Q: The target is an LSM domain-containing protein from Enterococcus cecorum, or possibly one domain of it: MAGLKLWNYLRENVEVIDTKGRIYRGYVYDFVDEVDNEEEDEINIDLINRKFGAPLEITLYESQIKSIRILK

The starting binder is an antibody Fv: VH: QVQLVQSGAEVKKPGASVKVSCKASGYTFTRRSINWVRQAPRQGLEWMGMITRDDGAARYAQKFKDRVTMTRDTSTSTVYMELSSLRSEDTAVYYCARPAANPPGGDAFAYWGQGTLVTVSS VL: DIVMTQTPLSLSVTPGQPASISCRSSESLVEGDLPTFLYWYLHKPGQPPQLLIYLVSNRASGVPDRFSGSGSGTDFTLKISRVEAEDVGVYYCMQSAMYPFTFGGGTKVEIK

Here is the predicted structure of the unmutated complex.
């Protein structure tokens, strides 16, 4: 699924909707190319604006992502 | 294959410190957090804290904050948990654990070290 | 801290019969449209804990389909449809929605 171009979101605040309809909002602190991990492109996000305060660390692979957009 | 290999069992006296190591292999060490969980005899599991993946900052459960130090050495892919001012209540098996990369939501501890028994006795 | 309360403390189950374990959180784990950060582990004597269920209802790799998780809000359940001898151990729920991460008190499952 080469359409998402996840490297564009590195160091951006994003909204991600996964393939199960879950919604993640956070800061993309890392991108891992499929060449580097021999799987698929992945992003690593610190979730923001948490009900419970401190950010949680989330990893999402490209195949798990339905849509991603930058938040203003 | 992800592996977490811990240092061996230790016997300590009250008031001493212990430093348990957890050597990671089979993945890019700095891209996943390492958590420490312990279990005292006849007790449940208890989360002690973690080393974050990003900058290696530590986050501690408040209960242990004043006595625990967690560090990492990226050159050896090793995490350390040091617990000071030991009490008999600190007798426990100490585990390091790493979240799965899959699923989304990075705190499903899929990989565990073998455990390190720390015995605190006078 | 979010307190996780498990019931029962122990179960003695005839092989082949179902088992059900309850876990209740002191606060709702619902947070908008995020996943619910609720997990189940099995801890067998002499082994490290084993992840069974992640995000309420998803089985971890290699976990038999006789294990299922369900629930929402504050109430969560692990079910074993047909208990086998290899299922003996202590089951723990855990939340990772809020630091510190907290486990339930455990439910010991035995074969009678």
């Amino acid at each position: 699924m080469a359409g998402l171009k996840l490297w564009n979101y590195l160091r951006e605040n994003v909204e991600v909707i996964d393939t199960k309809g879950r919604i993640y909002r956070g800061y993309v602190y890392d991108f891992v190319d499929e060449v580097d991990n021999e799987e698929e492109d992945e992003i690593n996000i610190d979730l923001i604006n948490r009900k419970f305060g401190a950010p949680l660390e989330i990893t999402l692979y490209e195949s798990q992502i339905k849509s991603i957009r930058i938040l203003k | 294959q992800v592996q977490l290999v811990q240092s061996g069992a230790e016997v300590k006296k009250p008031g001493a410190s212990v430093k348990v190591s957890c050597k990671a292999s089979g993945y890019t060490f700095t891209r996943r957090s390492i958590n420490w969980v312990r279990q005292a005899p006849r007790q449940g599991l208890e989360w002690m804290g973690m080393i974050t993946r990003d900058d290696g900052a530590a986050r501690y459960a408040q209960k242990f904050k004043d006595r625990v130090t967690m560090t990492r050495d990226t050159s050896t892919s090793t995490v350390y948990m040091e617990l000071s001012s030991l009490r008999s209540e600190d007798t426990a098996v100490y585990y390091c654990a790493r979240p799965a990369a899959n699923p989304p939501g990075g705190d499903a501890f899929a990989y565990w070290g073998q455990g390190t028994l720390v015995t605190v006795s006078s | 801290d979010i307190v996780m309360t498990q019931t029962p403390l122990s179960l003695s189950v005839t092989p082949g019969q179902p088992a059900s374990i309850s876990c209740r959180s002191s606060e709702s784990l619902v947070e908008g449209d995020l996943p619910t950060f609720l997990y189940w582990y099995l801890h067998k004597p002499g082994q490290p804990p084993q992840l069974l269920i992640y995000l309420v209802s998803n089985r971890a790799s290699g976990v038999p389909d006789r294990f299922s998780g369900s629930g929402s809000g504050t109430d969560f359940t692990l079910k074993i449809s047909r208990v086998e001898a290899e299922d003996v151990g202590v089951y723990y729920c855990m939340q990772s929605a809020m630091y510190p991460f907290t486990f339930g008190g455990g439910t010991k499952v035995e074969i009678k």

Where does it sit on the target?

A: All structures and effects here are predictions, and none comes from a binding measurement. The site spans strands bearing Tyr24, Tyr29, Glu42, Asp46, Glu57 and Thr59, and a loop that includes Arg50, Lys51, Phe52 and Leu56. Target residues have no prefix, while H: and L: mark the binder's heavy and light chains, each numbered sequentially. Every trial is made on the template, the best design so far, and compared with it.

Q: What does H:Arg32Leu do?

A: H:Arg32, in CDR-H1, forms a salt bridge with Glu42. Leucine brings a large predicted loss. The variant cannot be placed reliably on the target, so its contacts are unknown, but a hydrophobic side chain probably makes a poor neighbour for a carboxylate.

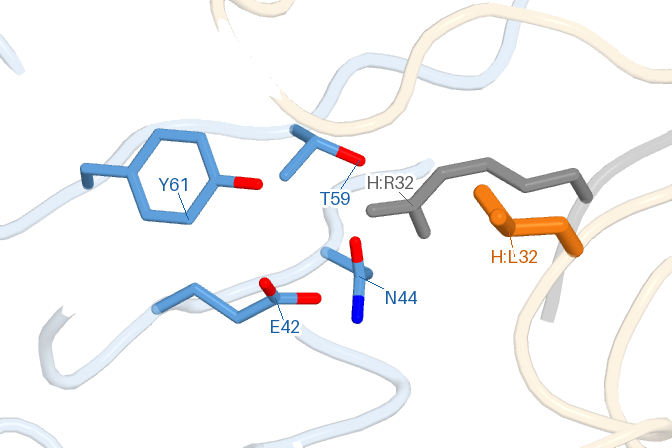
H:Arg32Leu is shown with the old side chain in gray, the new one in orange, and target residues Glu42, Asn44, Thr59 and Tyr61 in blue. Here and below, any dashes link polar atoms that lie close in one sampled model; the text goes by what most predictions agree on, which may be fewer bonds.

Q: What about L:Pro35Gln?

A: This CDR-L1 proline rests against Arg22 and Tyr24. Predicted affinity falls sharply with glutamine, and no dependable binding arrangement emerges. The ring may both supply a compact packing surface and hold the loop in shape.

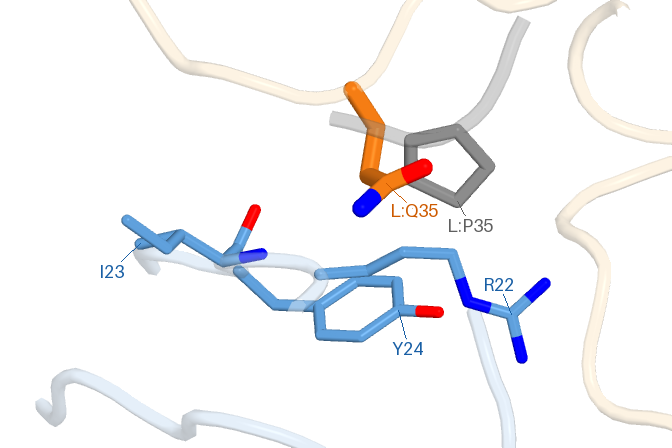
L:Pro35Gln is shown with Arg22, Ile23 and Tyr24.

Q: And L:Glu31Tyr, in the same loop?

A: L:Glu31 lies against Arg50 and Lys51, making a salt bridge with the first and a hydrogen bond to the backbone of the second. The predicted loss is large. The complex is too uncertain to read, but tyrosine is bulky and neutral, so it probably cannot replace an acid beside two basic residues.

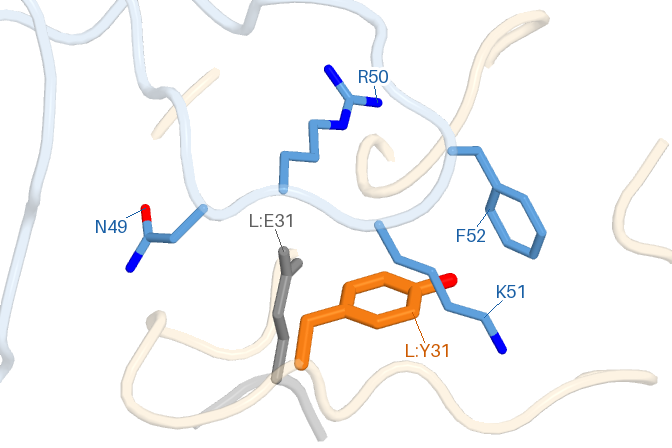
L:Glu31Tyr appears beside Arg50, Lys51 and Phe52.

Q: How does H:Met50His fare?

A: H:Met50, in CDR-H2, has no consistent contact with the target. Predicted affinity falls with histidine, and the binder's placement becomes uncertain. The contacts do not explain this, though the methionine may support packing within the antibody.

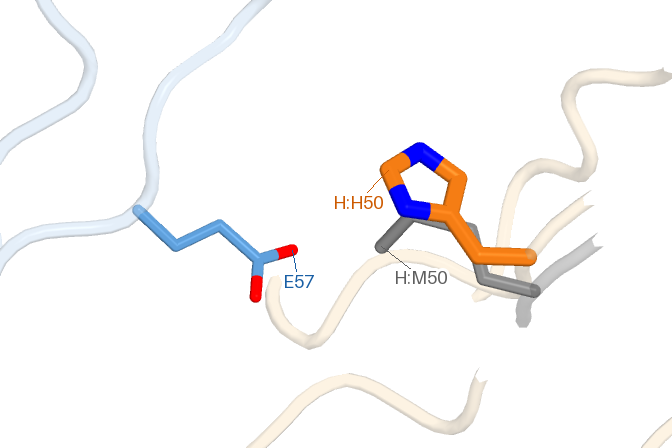
H:Met50His is drawn with Glu57.

Q: What happens with H:Arg53Met?

A: H:Arg53, also in CDR-H2, hydrogen-bonds to Tyr29 and Thr59, lies against Asn44 and Glu57, and forms a salt bridge with the latter. Methionine gives a predicted loss, with no trustworthy model of the complex. It keeps a long, flexible chain, which suggests that the missing charged, hydrogen-bonding tip is what matters.

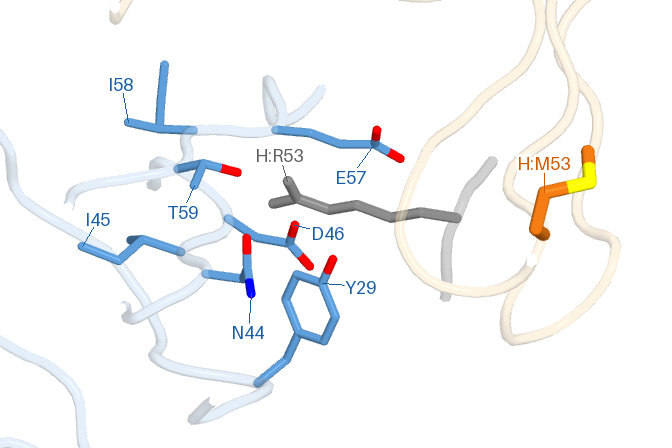
H:Arg53Met is laid onto the template's pose, near Tyr29, Asn44, Glu57 and Thr59.

Q: What does L:Pro35Leu give?

A: It replaces the proline that touches Arg22 and Tyr24, and predicted affinity falls steeply. The new contacts cannot be assigned. Since polar glutamine and hydrophobic leucine both do badly, proline's shape or backbone restraint seems more important than its nonpolar character.

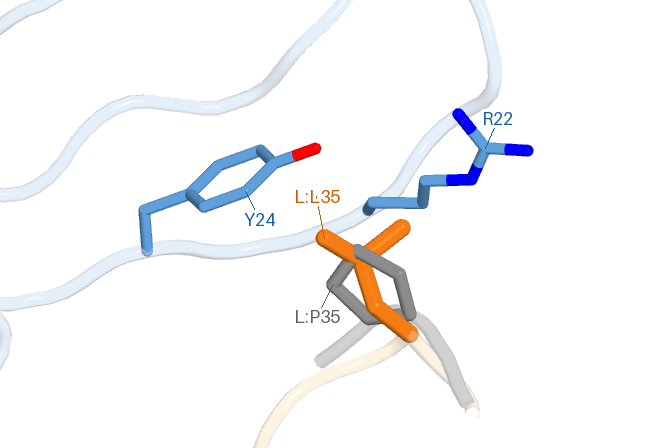
L:Pro35Leu is overlaid on the template's pose beside Arg22 and Tyr24.

Q: And H:Arg32Lys?

A: This is the arginine paired with Glu42. Predicted affinity is about unchanged, so the template keeps arginine. Lysine hydrogen-bonds to Tyr61 instead of making the salt bridge. Taken with the leucine trial, this suggests that a long, positive hydrogen-bond donor suits the position, while that particular pairing is dispensable.

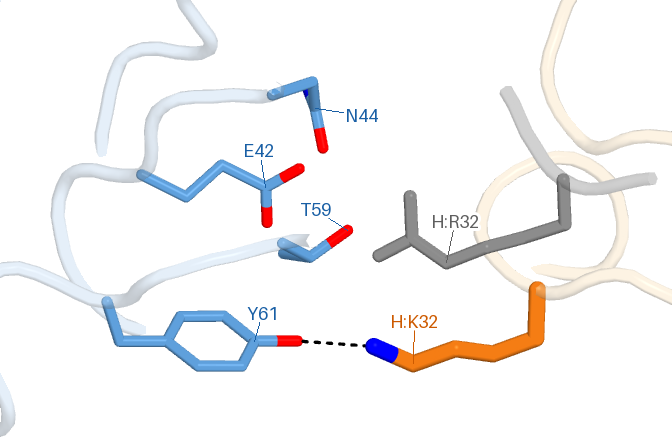
H:Arg32Lys is shown among Glu42, Asn44, Thr59 and Tyr61.

Q: What is the effect of L:Ala97Trp?

A: L:Ala97, in CDR-L3, touches Phe52, and its backbone hydrogen-bonds to Arg50. A large predicted loss follows the mutation. The binder finds no well-defined position, plausibly because an indole ring cannot fit where the backbone comes so close to the target's loop.

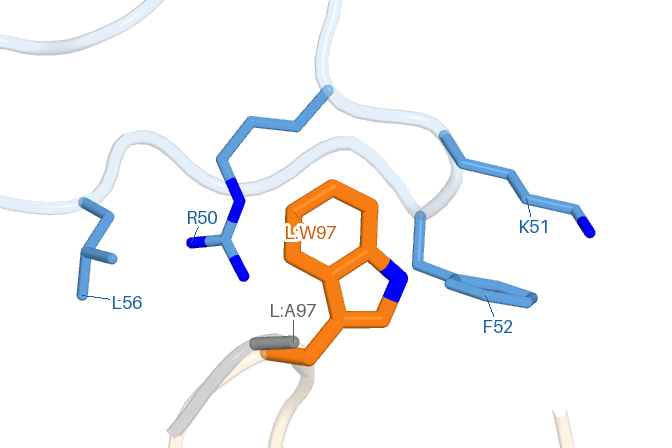
L:Ala97Trp appears with Arg50, Lys51, Phe52 and Leu56.

Q: How about L:Phe37Ile?

A: L:Phe37, in CDR-L1, sits on the hydrophobic pair Leu56 and Ile58. With isoleucine, predicted affinity falls. The new side chain only grazes Arg50 and Leu56, while H:Arg53 loses its hydrogen bond to Thr59 and L:Asp33 its packing against Ile23. Isoleucine is hydrophobic too, but apparently lacks the ring's reach and breadth.

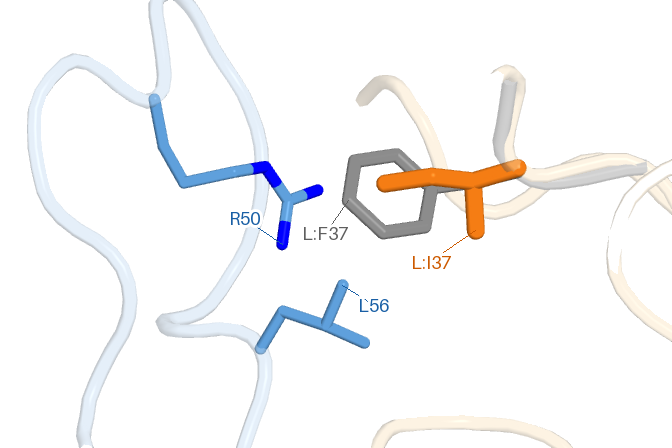
L:Phe37Ile is shown near Arg50 and Leu56, with the template laid onto the variant's pose.

Q: What comes of H:Arg53Lys?

A: The arginine here contacts Tyr29, Asn44, Glu57 and Thr59. Predicted affinity holds roughly level, and the mutation is not kept. Lysine rests against Asn44 and hydrogen-bonds to it and to Thr59, without the Tyr29 bond or the Glu57 salt bridge. Elsewhere, L:Tyr99 loses contact with Ala54. Unlike methionine, lysine offers a charged donor, which may be enough on this polar patch.

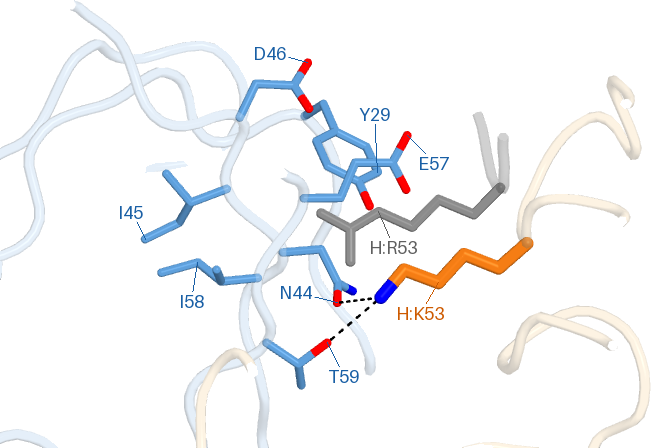
H:Arg53Lys is drawn with Tyr29, Asn44, Glu57 and Thr59.

Q: And L:Glu31Gln?

A: The glutamate pairs with Arg50 and bonds to the Lys51 backbone. Its amide counterpart produces a predicted loss, though a smaller one than tyrosine, and leaves the binding geometry in doubt. Glutamine has nearly the same shape and can still hydrogen-bond, so the missing negative charge is the likely cause.

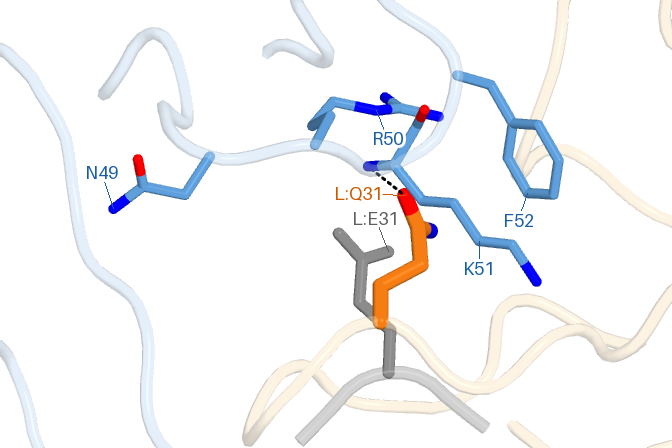
L:Glu31Gln is shown beside Asn49, Arg50, Lys51 and Phe52.

Q: What about L:Glu31Arg?

A: This reverses the charge of the residue facing Arg50 and Lys51. Predicted affinity falls a long way, and no reliable contacts can be read. Repulsion and added bulk probably both contribute. Across this position, the predictions put glutamate first, similarly sized glutamine next, and the two larger residues last.

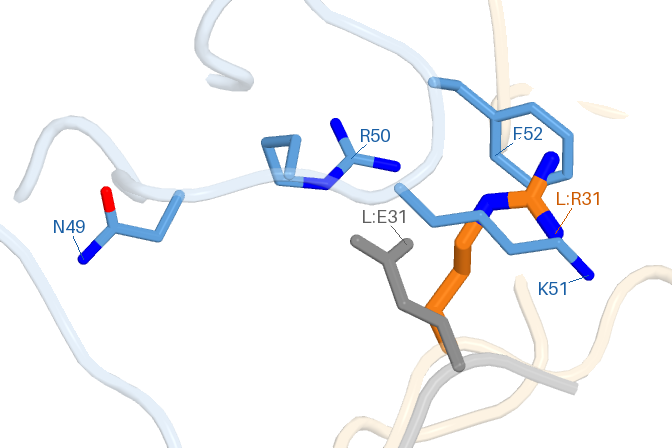
L:Glu31Arg is laid onto the template's pose, near Arg50, Lys51 and Phe52.

Q: What does H:Thr52Arg do?

A: H:Thr52, in CDR-H2, only brushes Glu57. Arginine brings a predicted gain, and this variant becomes the template. H:Arg52 forms a salt bridge with Asp46, although L:Asn58 loses its hydrogen bond to Lys20. The longer, positive side chain seems to pay off by reaching an acid that threonine cannot.

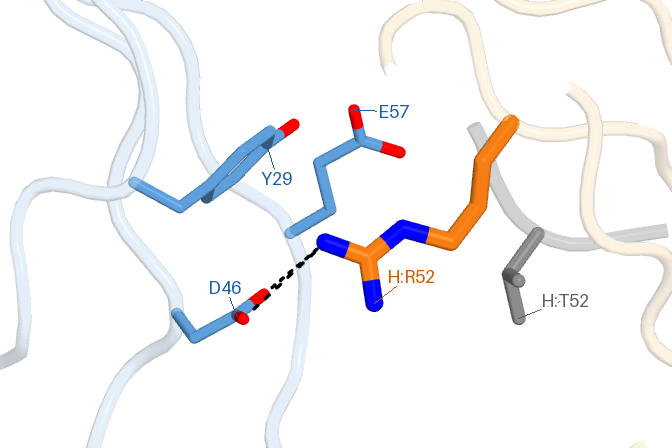
H:Thr52Arg appears with Tyr29, Asp46 and Glu57.

Q: How does H:Gly105Thr fare on that template?

A: H:Gly105, in CDR-H3, makes a backbone-to-backbone hydrogen bond with Thr59. There is no appreciable change in predicted affinity, so glycine stays. Threonine leans on Tyr24 in place of that bond, and H:Pro104 picks up contacts with Thr59 and Tyr61. The added packing may simply offset the lost bond.

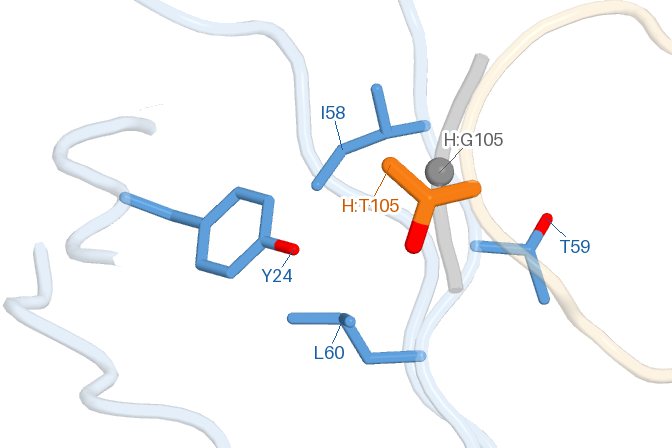
H:Gly105Thr is drawn with Tyr24, Ile58, Thr59 and Leu60.

Q: And H:Pro99Arg?

A: H:Pro99, also in CDR-H3, makes no lasting contact with the target. Predicted affinity rises, and the mutation joins H:Thr52Arg in the template. H:Arg99 hydrogen-bonds to Thr59, and other contacts shift. H:Ser33 gains a hydrogen bond to Glu57, H:Arg53 trades its bonds to Asn44 and Thr59 for packing and a salt bridge with Asp30, and H:Ala101 leaves Tyr61. The benefit could come from the new bond, the rearrangement, or more positive charge near an acidic surface.

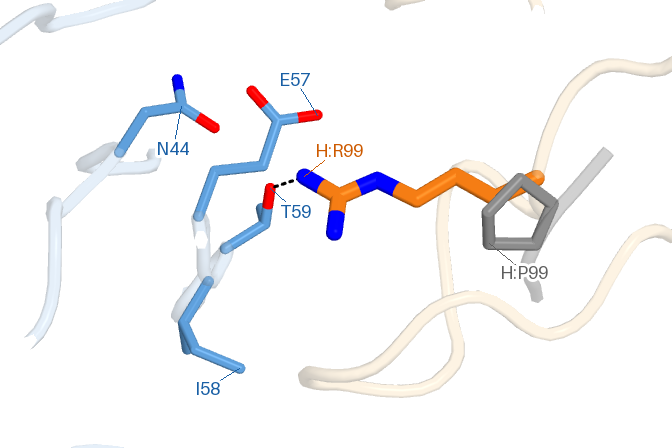
H:Pro99Arg is shown among Asn44, Glu57, Ile58 and Thr59.

Q: What happens with L:Asp33Lys?

A: In the current template, this CDR-L1 aspartate touches Arg22 and Ile23, and its backbone hydrogen-bonds to that of Ile23. The result is a predicted gain, and lysine is carried forward. It keeps both interactions with Ile23, no longer touches Arg22, and adds no salt bridge. Elsewhere, a close approach between the like charges of H:Asp107 and Glu57 disappears. That relief may help, but the local contacts offer no clear explanation.

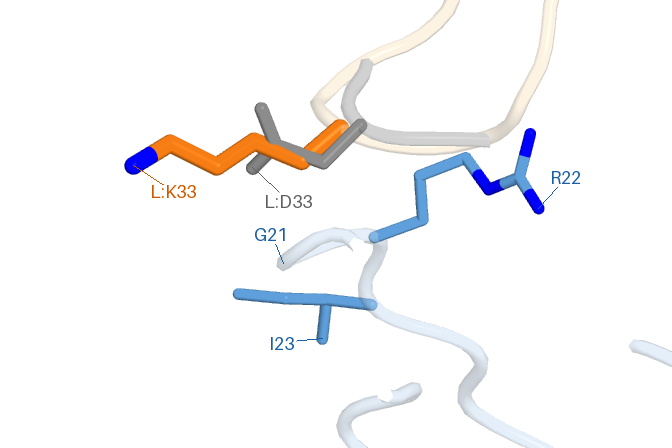
L:Asp33Lys appears beside Gly21, Arg22 and Ile23.

Q: Which design ranks highest overall?

A: The one carrying H:Thr52Arg + H:Pro99Arg + L:Asp33Lys, with a large predicted gain over the start and a confidently modelled interface. Its sequence is: VH: QVQLVQSGAEVKKPGASVKVSCKASGYTFTRRSINWVRQAPRQGLEWMGMIRRDDGAARYAQKFKDRVTMTRDTSTSTVYMELSSLRSEDTAVYYCARRAANPPGGDAFAYWGQGTLVTVSS VL: DIVMTQTPLSLSVTPGQPASISCRSSESLVEGKLPTFLYWYLHKPGQPPQLLIYLVSNRASGVPDRFSGSGSGTDFTLKISRVEAEDVGVYYCMQSAMYPFTFGGGTKVEIK

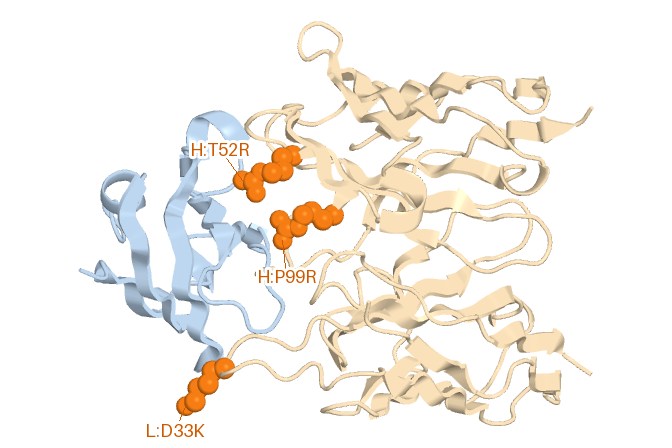
The whole complex shows the target in pale blue and the binder in pale orange, with the side chains of H:Thr52Arg + H:Pro99Arg + L:Asp33Lys as orange spheres.

Q: What does this target want from a binder?

A: On the heavy chain, the predictions favor long, positive hydrogen-bond donors facing the acidic and polar strands: H:Arg32 at Glu42 and Tyr61, H:Arg52 at Asp46, H:Arg53 at Asp30, and H:Arg99 at Thr59. In the starting design, lysine can stand in for H:Arg32 or H:Arg53, whereas the hydrophobic replacements tried there are disfavored.

On the light chain, they favor an acid, L:Glu31, against Arg50 and Lys51, the rigid L:Pro35 against Arg22 and Tyr24, the aromatic L:Phe37 over Leu56 and Ile58, and the small L:Ala97 beside Phe52. L:Lys33 is preferred to aspartate, though both make the backbone bond to Ile23.

The predictions argue against neutralizing or reversing L:Glu31, replacing L:Pro35, shrinking L:Phe37, or putting a bulky residue in place of L:Ala97. They also favor keeping H:Met50 over histidine, so a residue without a steady target contact should not be assumed free to change.